The starting design is a nanobody modelled against a largely helical patch of its target, a nucleoside diphosphate kinase regulator from Erythrobacteraceae. All structures and binding changes described here come from computation, and none has been tested at the bench.

Target sequence: MSNADQSRPAIHLLDSEADRIADLAYMSKAKAPQAAARLIEEIDRAQIHTSDSLPDDVVTMLSEVDFIDENSGTSRSVTLVWPSEANIDEGRLSILSLVGSGLIGMQQGSSIEWPDRSDTPHILRIEKVSQPARPATEGDNSL

Starting nanobody: DVQLVESGGGLVQPGGSLRLSCAASESGRFRGRRAWYRQGPGEQRELVAVILVAGGTDYADSVKGRFTISRDNAKNMVYLLMSNLRPEDTAVYYCNRFSIKPWGQGTQVTVSS

Backbone model:
């Protein structure tokens, strides 16, 4: 907390996702300590939105994210998913991965940084956020 | 859309106990994450305790073993039971879902002889 990037803007979270992400982060402190710590810090300071108020270019669960690794110039495209849905061969990146924990709630045009295995910060710039076409009936209709 | 109101603060001697309450201002159900924060004079607001949707809890190191967060879903209340209070626990205590605006008025806890 004391040496975190205090100048970075708050992330944006959907109200419908925020509690689940918070629970996951706290439950994952032993298994994924770096991602959990980042999520706990960022969730606590997040702006919480309804779906109507969330900008279309914010990374949410199931968003497709194109980003550039500014250190190498390499471009990547991933879909941000829950841990049980991760699949590297399909570009489905867990929110509990180091990169995934940095992407959630970030807006297109923003940059994130995290420590890689060295002391040199790794900087990613979000080029494009695409929301998936989701069936209107995917949700639970029991309520 | 639900306003949270803190209460239960006061003046207490070192070693004493207080229970803070966090009430919804409306009768709406409240089952999400809740947390207590505190801010001493000239200090940044800090997370003190959190209770999660599934009921798990976590605490700042400075209060572990002395403070207990709990929730009564029937009353839409979240509590912070503070035991073995110390002068450094003196602060305004706030209840919120996350560390985001708006903040309530808070409730003052003063630990002094």
């Amino acid at each position: 907390m004391s040496n975190a990037d205090q100048s970075r803007p708050a992330i944006h979270l959907l109200d419908s996702e925020a509690d689940r992400i918070a629970d996951l982060a706290y439950m994952s402190k032993a298994k994924a300590p770096q991602a959990a710590a980042r999520l706990i810090e960022e969730i606590d300071r997040a702006q919480i939105h309804t779906s109507d108020s969330l900008p279309d270019d914010v990374v949410t669960m199931l968003s497709e994210v194109d980003f550039i690794d500014e250190n190498s110039g390499t471009s990547r495209s991933v879909t941000l998913v829950w841990p049980s849905e991760a699949n590297i061969d399909e570009g489905r990146l867990s929110i509990l991965s180091l990169v995934g924990s940095g992407l959630i709630g970030m807006q297109q045009g923003s940059s994130i940084e995290w420590p890689d295995r060295s002391d040199t910060p790794h900087i990613l710039r979000i080029e494009k956020v695409s929301q998936p076409a989701r069936p209107a009936t995917e949700g639970d209709n029991s309520l | 859309d639900v306003q949270l109101v803190e209460s239960g603060g006061g003046l207490v001697q070192p070693g004493g106990s207080l229970r803070l309450s966090c009430a919804a201002s409306e009768s709406g159900r409240f089952r999400g994450r809740r947390a207590w924060y505190r801010q001493g004079p000239g200090e940044q607001r800090e997370l003190v305790a959190v209770i999660l949707v599934a009921g798990g809890t976590d605490y700042a190191d400075s209060v572990k073993g002395r403070f207990t967060i709990s929730r009564d879903n029937a009353k839409n209340m979240v509590y912070l039971l503070m035991s073995n209070l110390r002068p450094e626990d003196t602060a305004v205590y706030y209840c919120n879902r996350f560390s985001i605006k708006p903040w309530g008025q808070g409730t003052q806890v003063t630990v002094s002889s």

Residues are numbered sequentially along each chain, not by an antibody scheme. The nanobody's CDR2 lies against target Asp19, Asp23, Tyr26 and Lys29. Its CDR3 reaches Asp15, Ala18, Asp19, Ile43, Asp44 and Ile48, while nanobody Arg33 in CDR1 and Tyr37 in the framework also meet Asp44. Every mutation is in the nanobody, and each mutant is built on and compared with the reference, the best design so far.

What does G32F, in CDR1, do to binding?

Result: Computed binding stays about level. Gly32 only grazes target Asp19, whereas the phenylalanine rests against it. A nonpolar ring probably gains little from touching a charged residue, and the starting design remains the reference.

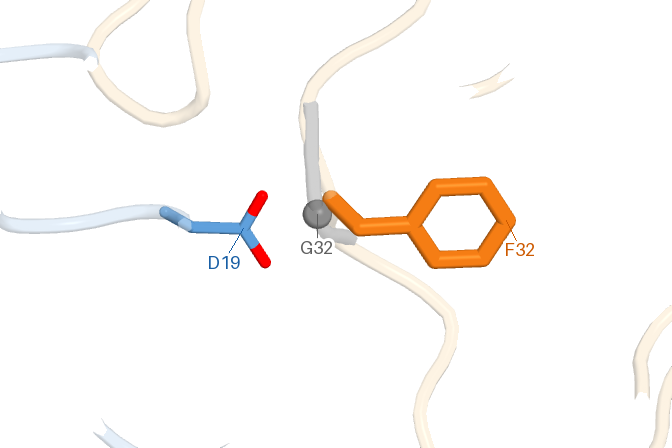
G32F beside target Asp19, with the old side chain in gray, the new one in orange and target residues in blue. Dashes in these pictures mark polar contacts in a single prediction; the text counts only contacts that most of the models share.

How does F98R, in CDR3, fare?

Result: Computed binding goes down. Phe98 nestles among target Ala18, Ile43, Asp44 and Ile48, but the arginine mutant cannot be placed reliably on the target. Despite the nearby acid, this mostly nonpolar spot seems ill suited to a charged side chain.

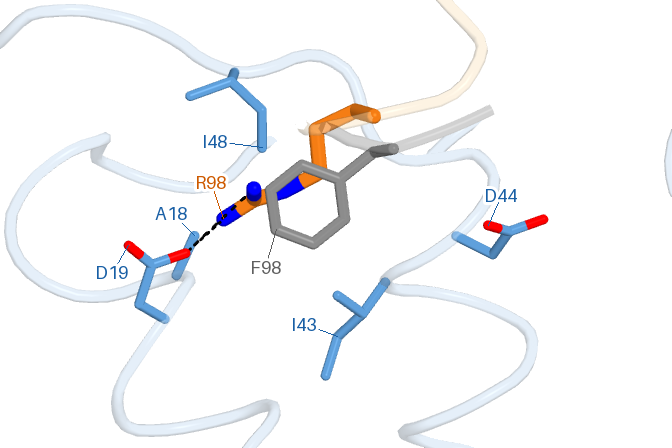
F98R with target Ala18, Asp19, Ile43, Asp44 and Ile48.

What follows from L52S, in CDR2?

Result: The mutation sends computed binding down. Leu52 lies against target Asp23 and Tyr26, and with serine the model finds no dependable arrangement. A short polar side chain presumably cannot replace leucine's cover of the tyrosine ring.

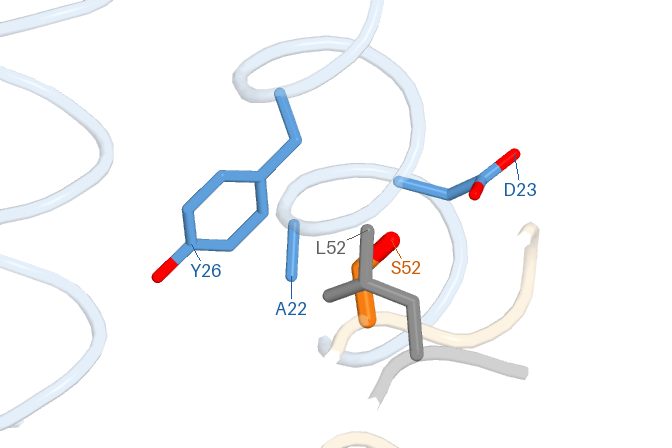
L52S with target Ala22, Asp23 and Tyr26.

What happens with R97I, in CDR3?

Result: Down goes computed binding. Arg97 forms salt bridges with target Asp15 and Asp19, which isoleucine cannot make. The mutant's position on the target is uncertain, so losing those bridges is a likely cause rather than an observed one.

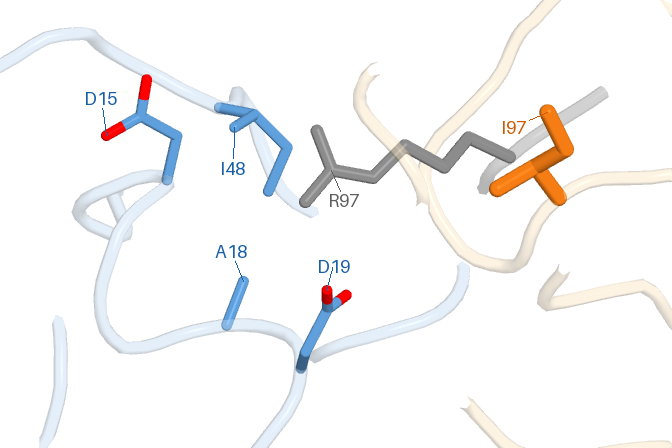
R97I with target Asp15, Ala18, Asp19 and Ile48.

And with R97K, at the same position?

Result: Computed binding again goes down, and the docking is again unreliable. Lysine keeps the positive charge, so charge alone appears insufficient. Arginine's longer reach and broad guanidinium group may be what lets it engage both target aspartates.

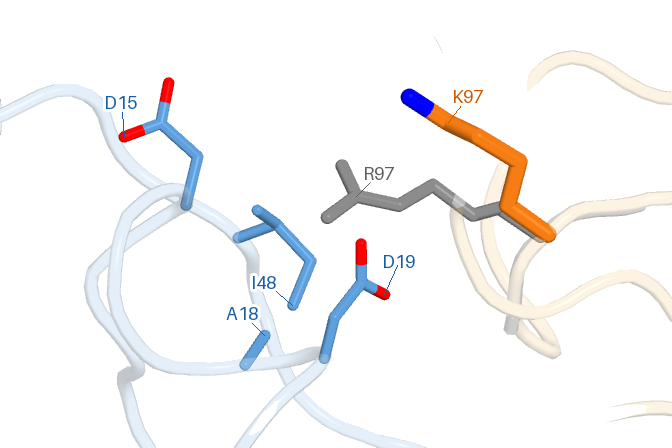
R97K with target Asp15, Ala18, Asp19 and Ile48.

What is the effect of V53K, in CDR2?

Result: Computed binding goes up sharply, and this mutant becomes the reference. Like valine, Lys53 leans on target Asp19 and hydrogen-bonds through its backbone to Asp23. No salt bridge appears despite the acidic surroundings, so the contacts leave the gain unexplained.

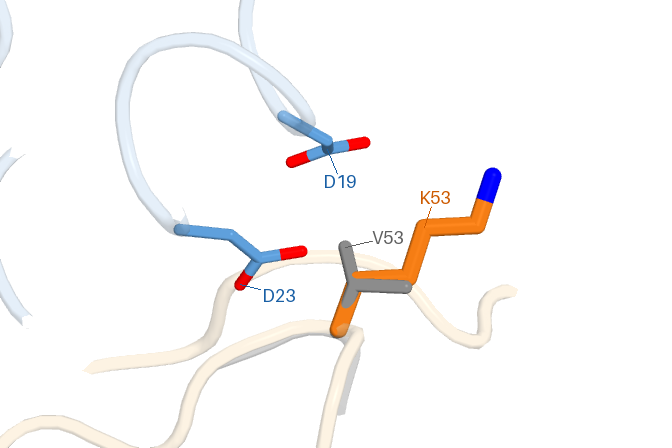
V53K with target Asp19 and Asp23.

How does R97Q compare with this reference?

Result: With glutamine, computed binding goes down. The salt bridges to target Asp15 and Asp19 disappear, and Gln97 keeps no lasting contact with the target. A neutral amide, though able to donate hydrogen bonds, seems a poor substitute for arginine here.

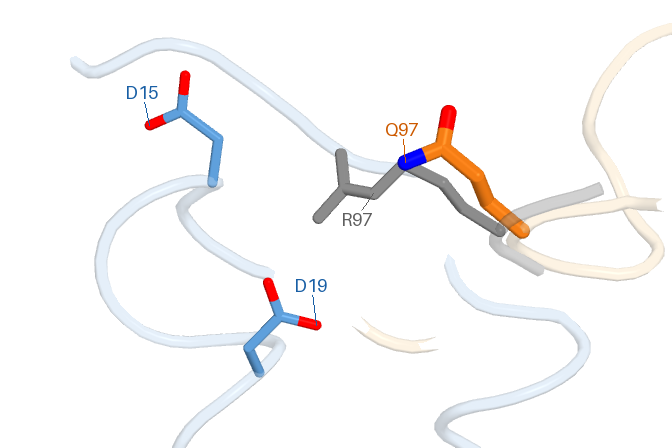
R97Q with target Asp15 and Asp19.

What does S99I, in CDR3, bring?

Result: Computed binding goes down steeply. Ile99 retains serine's backbone-to-backbone hydrogen bond and packing with target Asp44. It also touches Arg45, while nanobody Ile100 gains contact with target Arg45 and Ala46. These additions do not account for the drop, though a branched, nonpolar side chain may be unwelcome beside the aspartate.

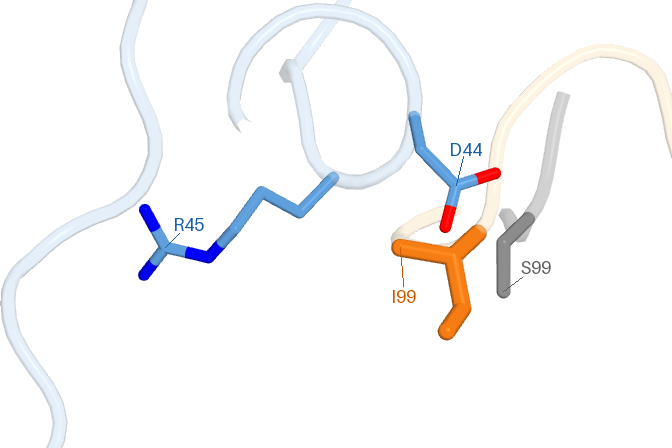
S99I with target Asp44 and Arg45.

Where does K53G leave the design?

Result: Computed binding is essentially unchanged, and Lys53 stays in the reference. Glycine gives up the packing on target Asp19 but keeps the backbone hydrogen bond to Asp23. Lysine's charge therefore looks dispensable. The earlier gain may have come from removing valine, whose branching restricts a loop's backbone.

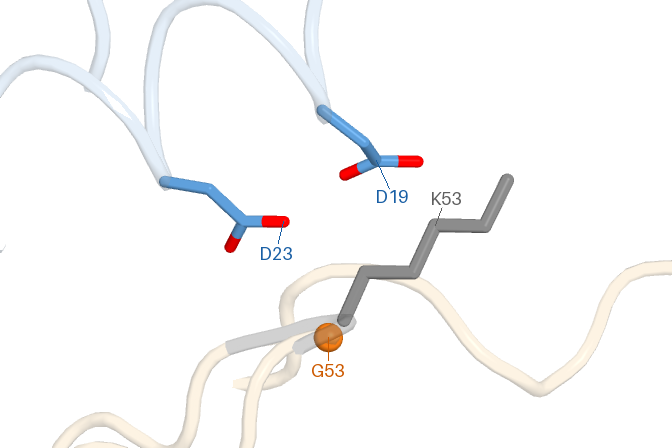
K53G with target Asp19 and Asp23.

What comes of G32Y?

Result: Computed binding goes down. Where glycine brushes target Asp19, tyrosine brushes both Asp15 and Asp19, and nanobody Arg97 gains a hydrogen bond to the backbone of Asp15. The large ring finds little to hold, but nothing in these contacts clearly explains the decline.

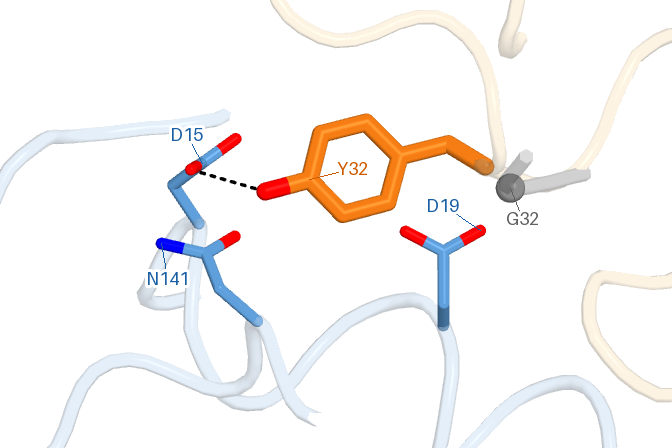
G32Y with target Asp15, Asp19 and Asn141.

How does R97L turn out?

Result: Computed binding goes down by a wide margin, and no trustworthy placement emerges. Leucine offers target Asp15 and Asp19 neither charge nor side-chain hydrogen bonds. Together with the isoleucine, lysine and glutamine mutants, this suggests a specific need for arginine.

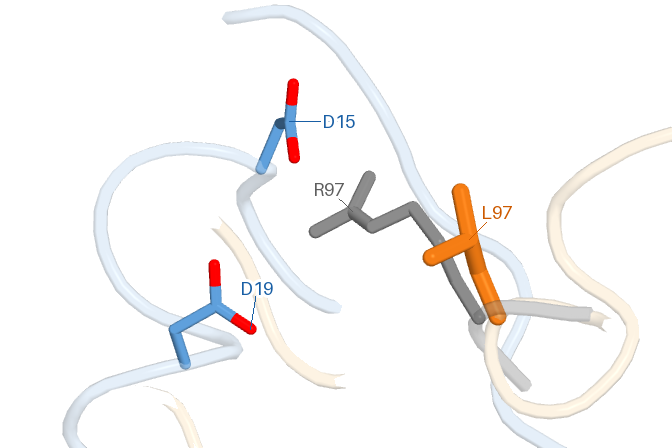
R97L laid onto the reference's pose, with target Asp15 and Asp19.

What difference does G32N make?

Result: This mutation takes computed binding down. Asparagine, like glycine, scarcely meets target Asp19, so the contacts offer no reason. Neither it nor the two aromatic replacements improves on Gly32, suggesting that this marginal position has little to offer.

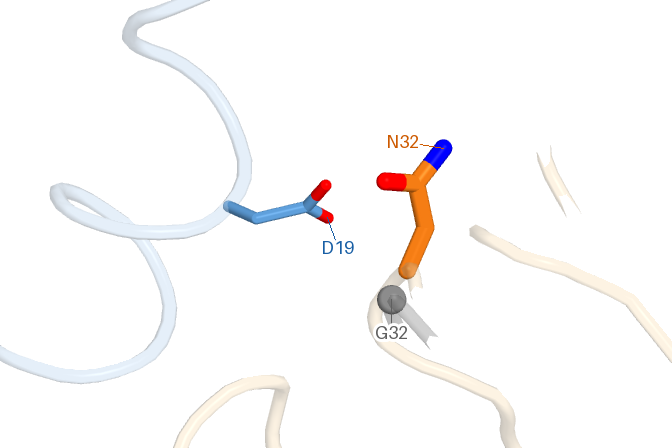
G32N with target Asp19.

What happens with R33F, in CDR1?

Result: Computed binding goes up, and the mutant is the new reference, carrying V53K + R33F. Arg33 makes a salt bridge with target Asp44 and a backbone hydrogen bond to Asp19. Phe33 gives up both and instead lies against Asp19, Ala22 and Tyr26. Nanobody Phe98 now also touches target Ala22, and Ser99 adds a hydrogen bond to Asp44. Better packing along the helix plausibly outweighs the lost salt bridge, especially as the aspartate gains another polar interaction.

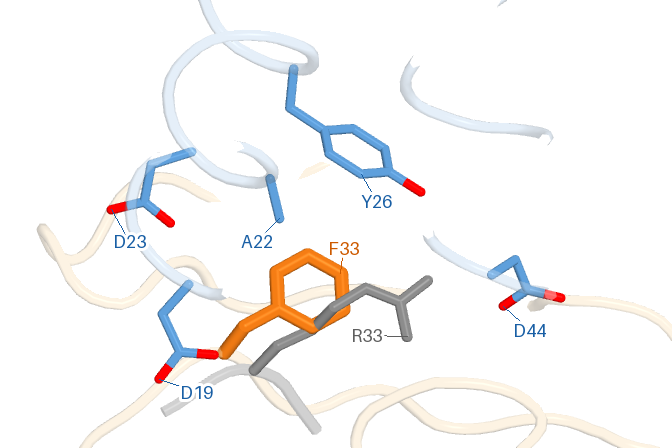
R33F with target Asp19, Ala22, Asp23, Tyr26 and Asp44.

How does F98I perform on this background?

Result: Computed binding goes down a long way. Ile98 still touches target Ala18 and Ile43 but loses phenylalanine's contacts with Ala22, Asp44 and Ile48. Elsewhere, nanobody Tyr37 loses its hydrogen bond to Asp44, Lys53 its packing on Asp19, and Asp58 its packing on Tyr26. New contacts from nanobody Leu47 to Tyr26 and Ile100 to Ile48 do not compensate. Being nonpolar seems insufficient: the broad ring probably fills this site and steadies the whole interface.

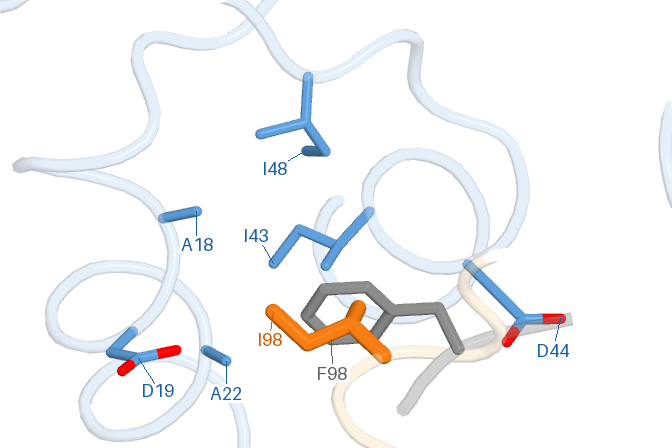
F98I with target Ala18, Asp19, Ala22, Ile43, Asp44 and Ile48.

What does S99N do?

Result: Computed binding holds roughly steady, so Ser99 is retained. Asn99 still packs against target Asp44 and bonds to it through its own backbone, though serine's other hydrogen bonds to that residue are gone. Set beside the isoleucine mutant, this suggests that a compact polar side chain matters more than the exact bonding pattern.

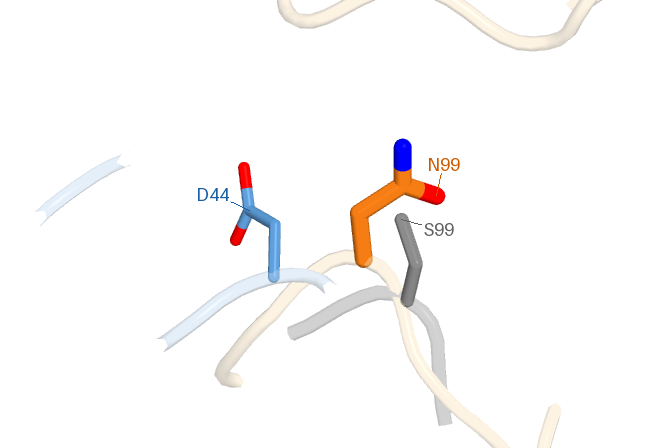
S99N with target Asp44.

What is the outcome of A54N, in CDR2?

Result: There is no real change in computed binding, and Ala54 stays. Both residues hydrogen-bond to target Asp23 through the backbone, and asparagine adds some packing against it. As at position 53, the backbone appears to provide the useful contact.

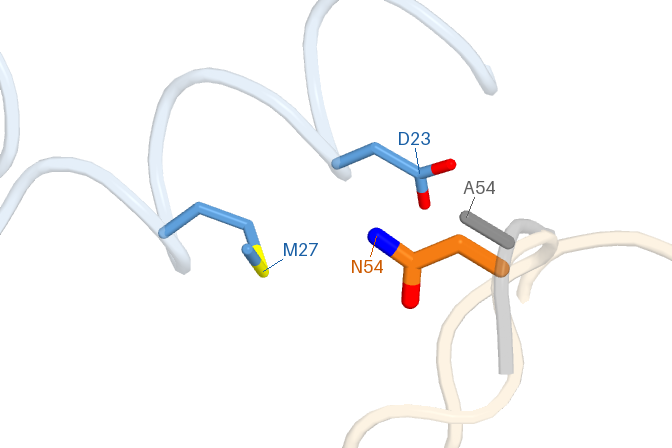
A54N with target Asp23 and Met27.

How does D58I, in CDR2, affect the design?

Result: Computed binding goes down. Isoleucine keeps Asp58's packing on target Tyr26 but cannot form its salt bridge with Lys29. Nanobody Leu47 gains contact with Tyr26, while Leu52 loses it, Phe98 leaves target Ile48, and Tyr37 loses its hydrogen bond to Asp44. The salt bridge may help keep the nanobody aligned.

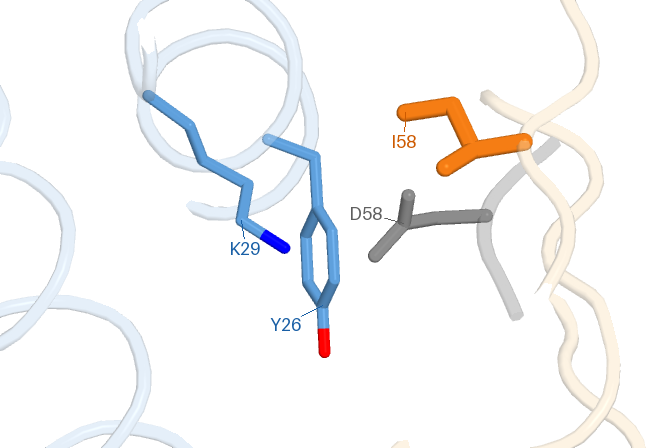
D58I with target Tyr26 and Lys29.

The best design overall is V53K + R33F. Its computed binding is far above that of the start, and its interface is modelled with confidence.

Final nanobody: DVQLVESGGGLVQPGGSLRLSCAASESGRFRGFRAWYRQGPGEQRELVAVILKAGGTDYADSVKGRFTISRDNAKNMVYLLMSNLRPEDTAVYYCNRFSIKPWGQGTQVTVSS

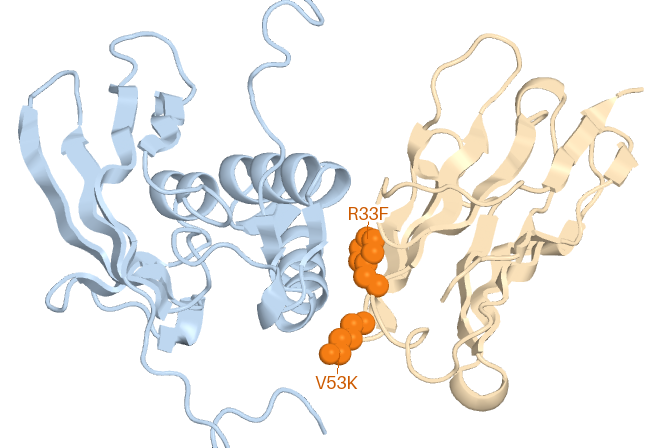
The whole final complex, with the target in pale blue, the nanobody in pale orange and the side chains that differ from the start as orange spheres.

For this target, the predictions favor a nonpolar center with matched charges around it. Nanobody Phe98 covers target Ala18, Ala22, Ile43 and Ile48, Phe33 lies along Ala22 and Tyr26, and Leu52 joins Val50 against Tyr26. Around them, the binder does best with arginine at 97 for target Asp15 and Asp19, aspartate at 58 for Lys29, and a compact polar residue at 99, alongside Tyr37, for Asp44. Positions 53 and 54 hold target Asp23 through their backbones and allow some variety: lysine or glycine at 53, alanine or asparagine at 54.

The predictions argue against replacing Arg97, even with lysine, and against trading Phe98 for arginine or isoleucine. They also disfavor serine at 52, valine at 53, isoleucine at 58 or 99, and tyrosine or asparagine at 32, where glycine is enough.